Client: The target is Spore-associated protein A from Actinomycetes. Where does the nanobody sit on it?

Consultant: On a patch of strands and adjoining loops that mixes acidic, aromatic and aliphatic side chains. All structures and binding effects here are computed, not measured.

Client: The target sequence is: MPKTLVRGTAAVAGLALTMAVGTPVPATAASYGGQCGSGYGVVNEASVNGGTVFLTYNNSNGRNCVVVVRTDPGSAVNMDAALKRSDSTSWDTDPGDWTEYAGPVYADAAGHCVDWGGVVGDEWVLRNGTNCG

The starting nanobody is: EVQLLESGGGEVQPGGSLRLSCAASGFTISDYSMSWYRQAPGKQREWVSTISSRGRTNYAESVKGRFTISRDNAKNTLYLQMSSLRAEDTAVYYCAKTENSSGTFSPSGKRYWGQGTLVTVKP

A model of the two together, with the target as the first chain:
Amino acid sequence: MPKTLVRGTAAVAGLALTMAVGTPVPATAASYGGQCGSGYGVVNEASVNGGTVFLTYNNSNGRNCVVVVRTDPGSAVNMDAALKRSDSTSWDTDPGDWTEYAGPVYADAAGHCVDWGGVVGDEWVLRNGTNCG
Amino acid sequence: EVQLLESGGGEVQPGGSLRLSCAASGFTISDYSMSWYRQAPGKQREWVSTISSRGRTNYAESVKGRFTISRDNAKNTLYLQMSSLRAEDTAVYYCAKTENSSGTFSPSGKRYWGQGTLVTVKP
Repeated sequence: MPKTLVRGTAAVAGLALTMAVGTPVPATAASYGGQCGSGYGVVNEASVNGGTVFLTYNNSNGRNCVVVVRTDPGSAVNMDAALKRSDSTSWDTDPGDWTEYAGPVYADAAGHCVDWGGVVGDEWVLRNGTNCG
Repeated sequence: EVQLLESGGGEVQPGGSLRLSCAASGFTISDYSMSWYRQAPGKQREWVSTISSRGRTNYAESVKGRFTISRDNAKNTLYLQMSSLRAEDTAVYYCAKTENSSGTFSPSGKRYWGQGTLVTVKP
């Protein structure tokens, strides 16, 4: 199921009070802040607990870029942002202990699928073979 | 074999300075993200500063403006220049290396740690 109690998919009548979940408090998703630079716009995203991985693309230069942005910036945690063309064996990555975001990382991927993902703390997400145009 | 050997700790008066070193062997430090952490008695280990393989730096708010992380790639050595030291900076300082290099993606939070070097700022 989705990330536990506050993200339930069921129409929640207050009926299912098995947990002391009053009104849900939705986590505010991280927003893309332009970390990839001028000309890059978000074309995909993936949620990870504690952050959001943004896949961006720049039509002028044909490059993709990934950043991983924390939902709530704070003390540094283990993070990474990762991107490659799906047909490449080599990633561009930014592993480290980061307070706000990991990345940007880049790939020349116009006309190719990309593999991309990120890490926040002990949580991670990976997408393979996307955005093939 | 990965080894991280911290040195440069010692006793210092408030307002003083120290430079910590972390000599690395078994890997090339410029390929990895490197960090300093510290642990005061009875407290959890806390992050102090990071330098990425690309040279991007970040600092804990409590040390910004007083500490500078750097590296010397030719000597394969990480540094922490500490100035304006305060009693609350007293801790064992640890050098840390990410498990994975830049250019690989294997989602692991594992770190390699040195043995630590003690910094005591006298009250």

How are the variants compared?

Consultant: Each is made from the incumbent, the best design so far, and judged against it. Replacements are always in the binder, and numbering is sequential along each chain, with no antibody scheme.

Client: What happens with Arg111 to Gly, in CDR3?

Consultant: The variant ranks far lower and is dropped. Arg111 forms a salt bridge with target Asp97 and a hydrogen bond with target Asn78. Glycine has no side chain to do either, and the model finds no reliable placement for the binder, which suggests that the arginine is an anchor.

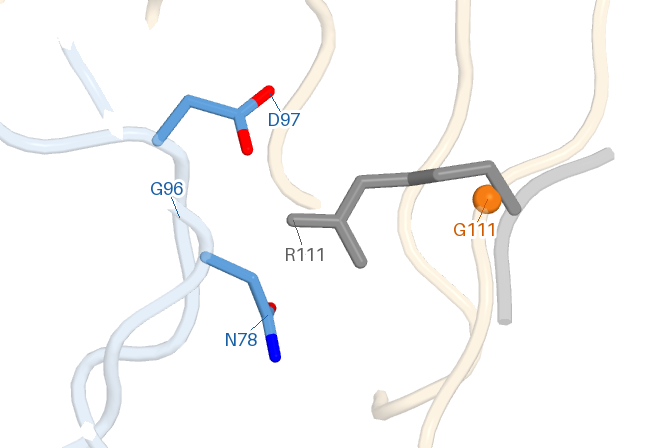
Arg111 to Gly near target Asn78, Gly96 and Asp97, with the old side chain gray, the new residue orange and the target's residues blue. The close-ups each come from a single predicted structure, whose polar contacts are dashed; the text follows the consensus of the predictions, so the two can differ.

Client: And Thr50 to Arg in CDR2, with Gly109 to Leu in CDR3?

Consultant: That pair is much less likely to bind, by the model, so the incumbent stays. Thr50 hydrogen-bonds to the backbone of target Asp97 and rests against target Trp98, while Gly109 only grazes target Asn78. The variant has no dependable structure. Crowding by the larger side chains is plausible, but neither can be blamed individually.

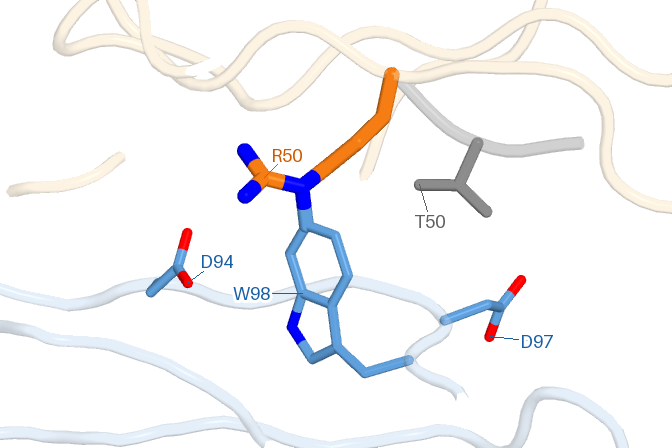
Thr50 to Arg beside target Asp94, Asp97 and Trp98.

Client: What about Arg56 to Val in CDR2, with Ser108 to Ala in CDR3?

Consultant: It ranks lower and is set aside. Arg56 pairs with target Asp94, lies against Trp98 and Tyr101, and hydrogen-bonds to the target backbone at Tyr101 and Gly103. The short valine keeps none of this, and binder Ser33, Arg54 and Asn58 also lose contacts. Position 108 has no stable contact either way, so losing the arginine is the likelier cause, though it is not isolated.

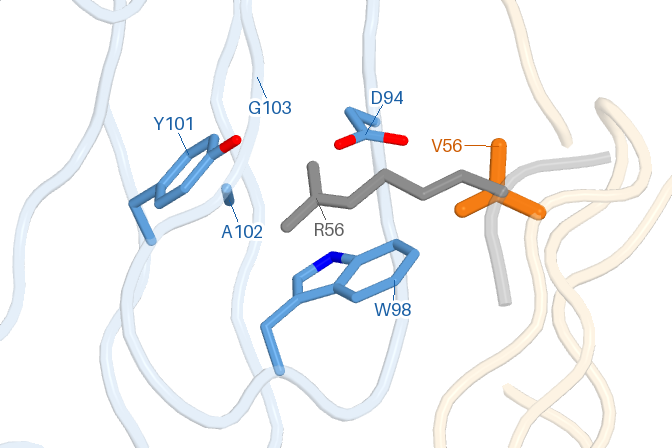
Arg56 to Val with target Asp94, Trp98, Tyr101 and Gly103.

Client: How does Arg54 to Lys, in CDR2, fare?

Consultant: It is predicted to boost binding greatly and becomes the incumbent. The arginine hydrogen-bonds to the backbone of target Pro104, whereas the lysine forms a salt bridge with target Asp92. Both are positive, so the gain probably comes from where the charge lands. It comes despite a lost backbone hydrogen bond between binder Gly103 and target Trp91.

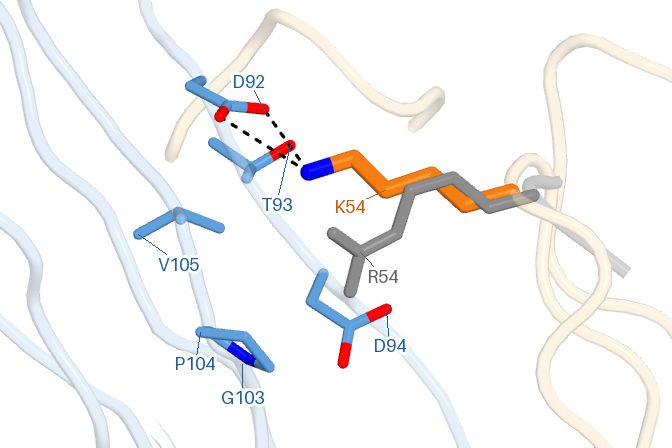
Arg54 to Lys near target Asp92, Asp94 and Pro104.

Client: What do Thr104 to Tyr and Phe105 to Lys do together in CDR3?

Consultant: They are predicted to diminish binding sharply, and neither is kept. Thr104 has only marginal contacts, but Phe105 covers target Asp80, Ala82, Trp91, Gly118, Val119 and Leu126. No convincing complex emerges for the variant. A charged lysine probably suits that largely nonpolar surface poorly, although the tyrosine may contribute.

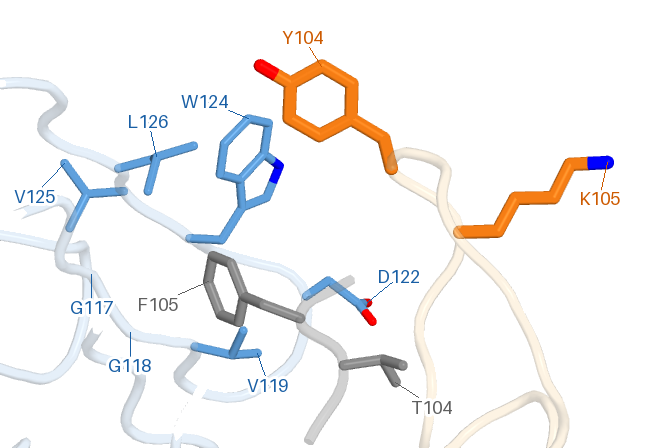
Phe105 to Lys and Thr104 to Tyr, laid onto the earlier design's pose, near target Gly118, Val119, Trp124 and Leu126.

Client: And Ser102 to Tyr, in the same loop?

Consultant: This variant ranks far lower, leaving the incumbent in place. The serine just brushes target Thr93 and Pro95. The tyrosine reaches target Asp80, Ala82, Trp91, Thr93, Gly118 and Val119, and hydrogen-bonds to the Gly118 backbone. However, binder Phe105 loses target Asp80 and Trp91, and binder Gly103 loses its bond to Thr93. The new ring seems to compete for a surface Phe105 already occupies.

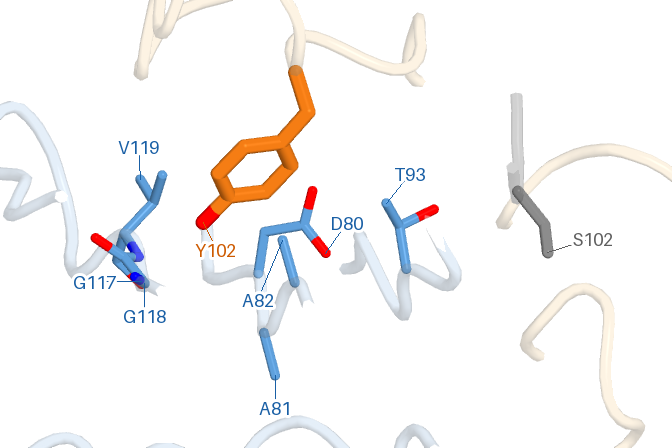
Ser102 to Tyr, with the old binder laid onto the new pose, near target Asp80, Ala82, Thr93 and Gly118.

Client: What comes of Asn58 to Leu, in CDR2?

Consultant: It ranks about the same, and the incumbent keeps Asn58. Asparagine lies against target Trp98 and hydrogen-bonds to target Thr99, while leucine packs against both. Added nonpolar contact may roughly repay the lost hydrogen bond.

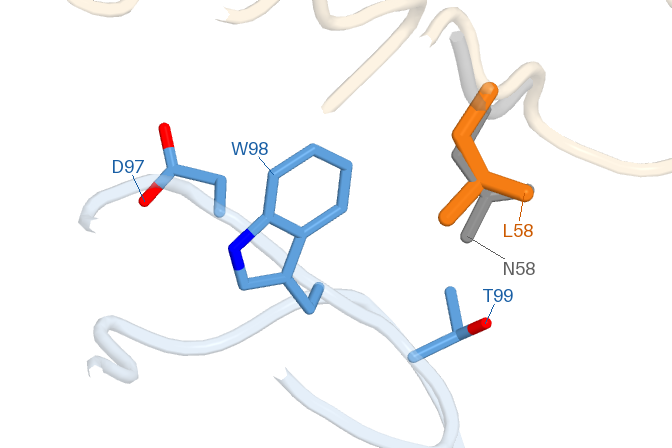
Asn58 to Leu beside target Asp97, Trp98 and Thr99.

Client: How about Thr98 to Phe with Asn100 to Ser, both in CDR3?

Consultant: The variant is more likely to bind, by the model, and both replacements carry forward. Thr98 hardly reaches target Gly96, but phenylalanine spreads across target Pro95, Gly96 and Asp97. Position 100 only skims Pro95 in either form. Binder Gly103 regains its backbone bond with target Trp91, while Arg111 loses packing against target Asn78. The ring filling spare room is a reasonable explanation, but the credit belongs to the pair.

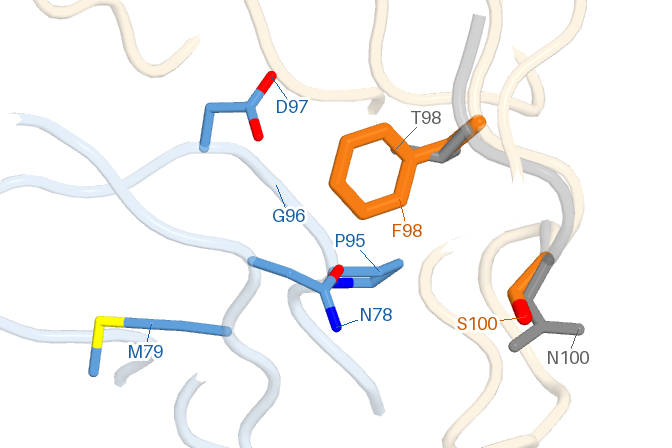
Thr98 to Phe and Asn100 to Ser near target Asn78, Pro95, Gly96 and Asp97.

Client: What does Lys54 to Asn do in CDR2?

Consultant: It ranks far lower, so lysine stays. The salt bridge with target Asp92 disappears, and the shorter, neutral asparagine makes only glancing contact with target Asp94. Binder Phe98 also loses target Pro95. This supports the inference that position 54 needs a positive charge placed at Asp92.

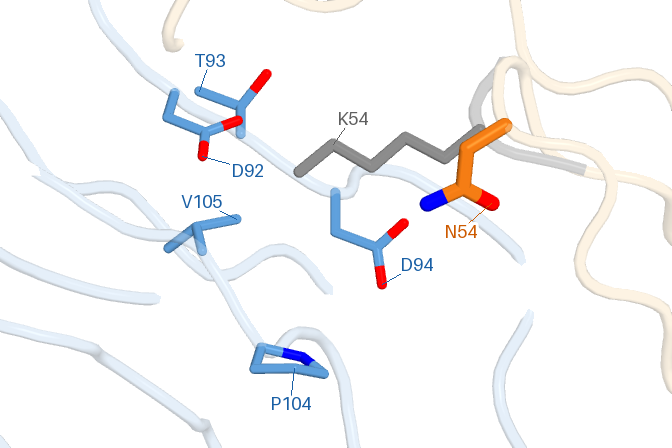
Lys54 to Asn near target Asp92, Asp94 and Pro104.

Client: And Phe105 to Tyr, in CDR3?

Consultant: That is predicted to diminish binding and is not adopted. The tyrosine hydrogen-bonds to target Asp80, keeps Ala82, Trp91 and Leu126, and adds Trp124, but leaves Gly118 and Val119. Binder Gly103 rearranges its hydrogen bonds around target Thr89 and Trp91, and binder Ser35 loses its bond to target Asp97. Accommodating the hydroxyl apparently costs more than its new bond returns.

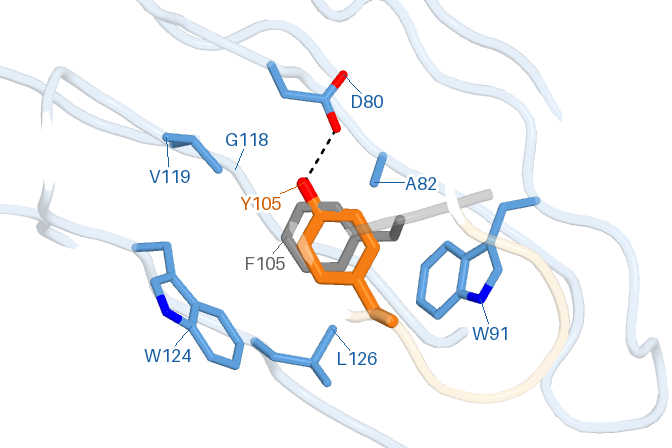
Phe105 to Tyr among target Asp80, Ala82, Trp91, Trp124 and Leu126.

Client: What about Ser35 to Thr, in CDR1?

Consultant: By the model it is less likely to bind, so serine remains. Ser35 hydrogen-bonds to target Asp97, which threonine scarcely touches, and binder Phe98 slips off target Pro95. Threonine still has a hydroxyl, but its extra methyl may prevent it from pointing at the carboxylate.

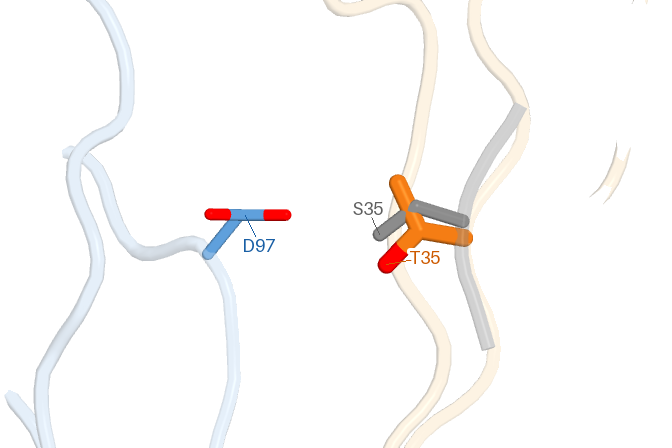
Ser35 to Thr beside target Asp97.

Client: How does Arg111 to Phe, in CDR3, compare?

Consultant: It ranks far lower and is discarded. Phenylalanine cannot reproduce the salt bridge with target Asp97, and the binder's placement becomes uncertain. Since both glycine and a large ring fare badly here, arginine's charge and hydrogen bonding appear to matter more than its bulk.

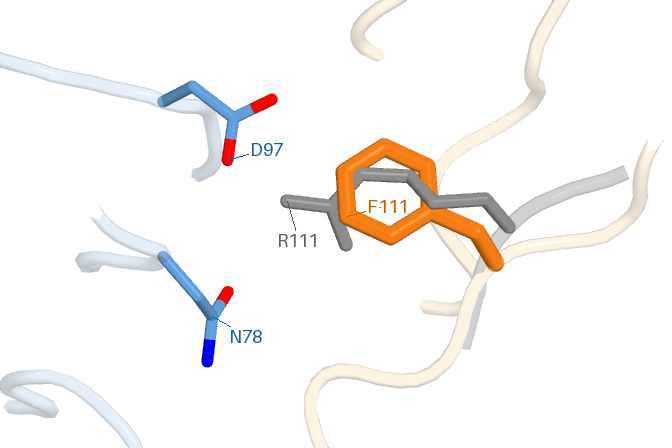
Arg111 to Phe near target Asn78 and Asp97.

Client: And Ser33 to Ile, in CDR1?

Consultant: The model makes this variant much less likely to bind, and the incumbent stands. Ser33 hydrogen-bonds to the backbone of target Pro95. Isoleucine removes the hydroxyl and adds branched bulk, which may fit badly so close to the target backbone, but there is no trustworthy pose to confirm that.

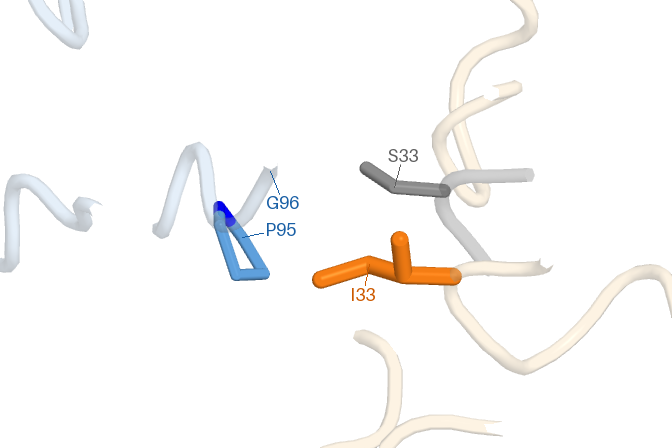
Ser33 to Ile beside target Pro95 and Gly96.

Client: What happens with Lys54 to His in CDR2, plus Pro107 to Gly in CDR3?

Consultant: Together they rank far lower, and neither is retained. Histidine, usually neutral, offers target Asp92 a hydrogen bond in place of the salt bridge. Glycine gives up proline's contact with target Trp124 and may loosen the loop. Binder Phe105 picks up target Gly117, but binder Gly103 loses its backbone bond with Trp91. Either replacement could account for the drop.

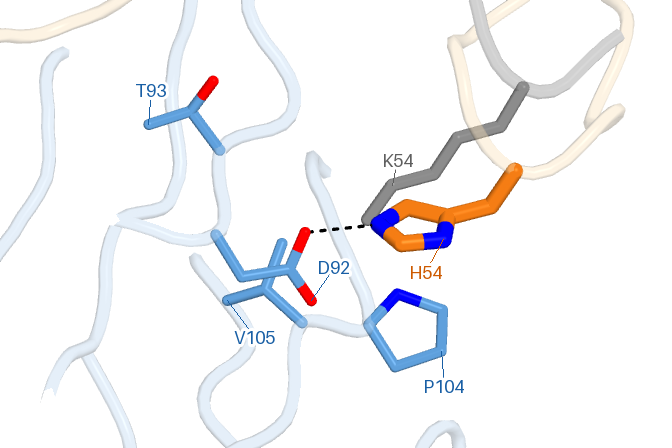
Lys54 to His near target Asp92, Thr93 and Pro104.

Client: What about Ser101 to Pro, in CDR3?

Consultant: It ranks higher and becomes the incumbent. The serine lightly touches target Thr93 and Pro95, and proline has no lasting target contact, so its own contacts do not explain the gain. Elsewhere, binder Thr50, Ser102 and Phe105 gain packing against target Gly96, Pro95 and Trp124, respectively. Arg56 loses its bond to target Gly103, and Phe105 leaves target Asp80. Proline restricts the backbone and may hold the loop in a favorable shape.

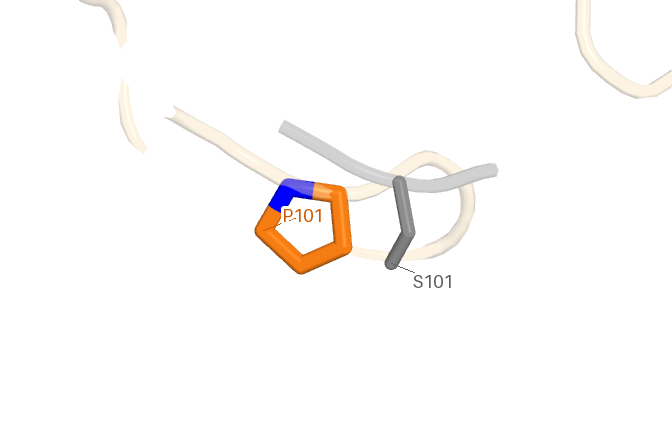
Ser101 to Pro, with no target residue close enough to be drawn.

Client: And Phe98 to Tyr, also in CDR3?

Consultant: The replacement is predicted to diminish binding, so phenylalanine stays. Tyrosine keeps target Pro95 and Gly96 and gains packing and a hydrogen bond at Asn78, but leaves Asp97. Binder Ser108 loses its own backbone bond to Asn78, so the hydroxyl may merely displace an existing partner. Binder Thr50 and Pro107 also lose packing against target Gly96 and Val119, although Asn58 gains some against target Thr99.

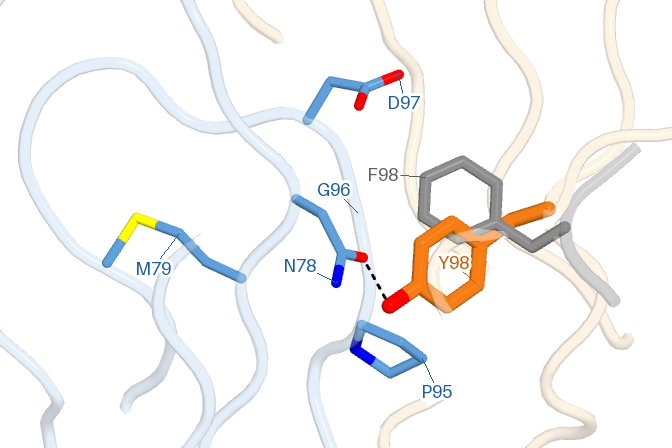
Phe98 to Tyr near target Asn78, Pro95, Gly96 and Asp97.

Client: How does Ser33 to Arg, in CDR1, fare?

Consultant: It ranks lower and is not kept. In place of serine's bond to the target Pro95 backbone, arginine lies along Pro95 and Gly96, hydrogen-bonds to Asn78 and the Gly96 backbone, and pairs with Asp97. Binder Thr50 shifts from Gly96 to Asp97, while framework Tyr37 loses its bond to Asp97 and framework Trp47 leaves target Thr99. The long side chain seems to disturb an established network despite its added contacts.

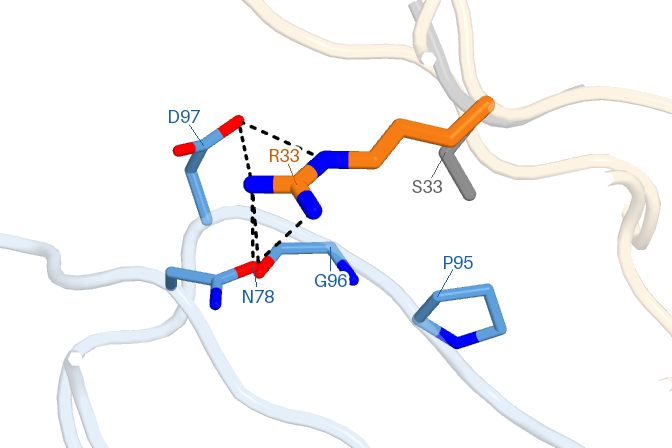
Ser33 to Arg near target Asn78, Pro95, Gly96 and Asp97.

Client: Which design is best overall?

Consultant: The one carrying Arg54 to Lys, Thr98 to Phe, Asn100 to Ser and Ser101 to Pro. It ranks far higher than the start, and its interface is confidently predicted.

Its sequence is: EVQLLESGGGEVQPGGSLRLSCAASGFTISDYSMSWYRQAPGKQREWVSTISSKGRTNYAESVKGRFTISRDNAKNTLYLQMSSLRAEDTAVYYCAKFESPSGTFSPSGKRYWGQGTLVTVKP

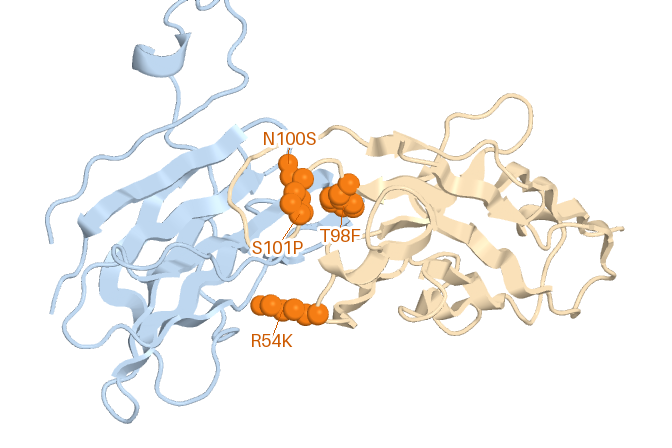
The whole final complex, with the target pale blue, the binder pale orange and the side chains that differ from the start as orange spheres.

Client: So what does this target want from a binder?

Consultant: The predictions favor well-placed positive charges against its aspartates: binder Lys54 at Asp92, Arg56 at Asp94 and Arg111 at Asp97. They favor phenylalanine over tyrosine at binder position 105, on the nonpolar surface around target Trp91, and at 98, over target Pro95 to Asp97. Small hydrogen-bonding serines suit binder positions 33 and 35, proline suits 101, and 58 accepts asparagine or leucine.

They argue against removing those charges, enlarging those serines, or adding a ring at 102 that competes with Phe105. In these models, a new contact often fails to help when it displaces an existing one.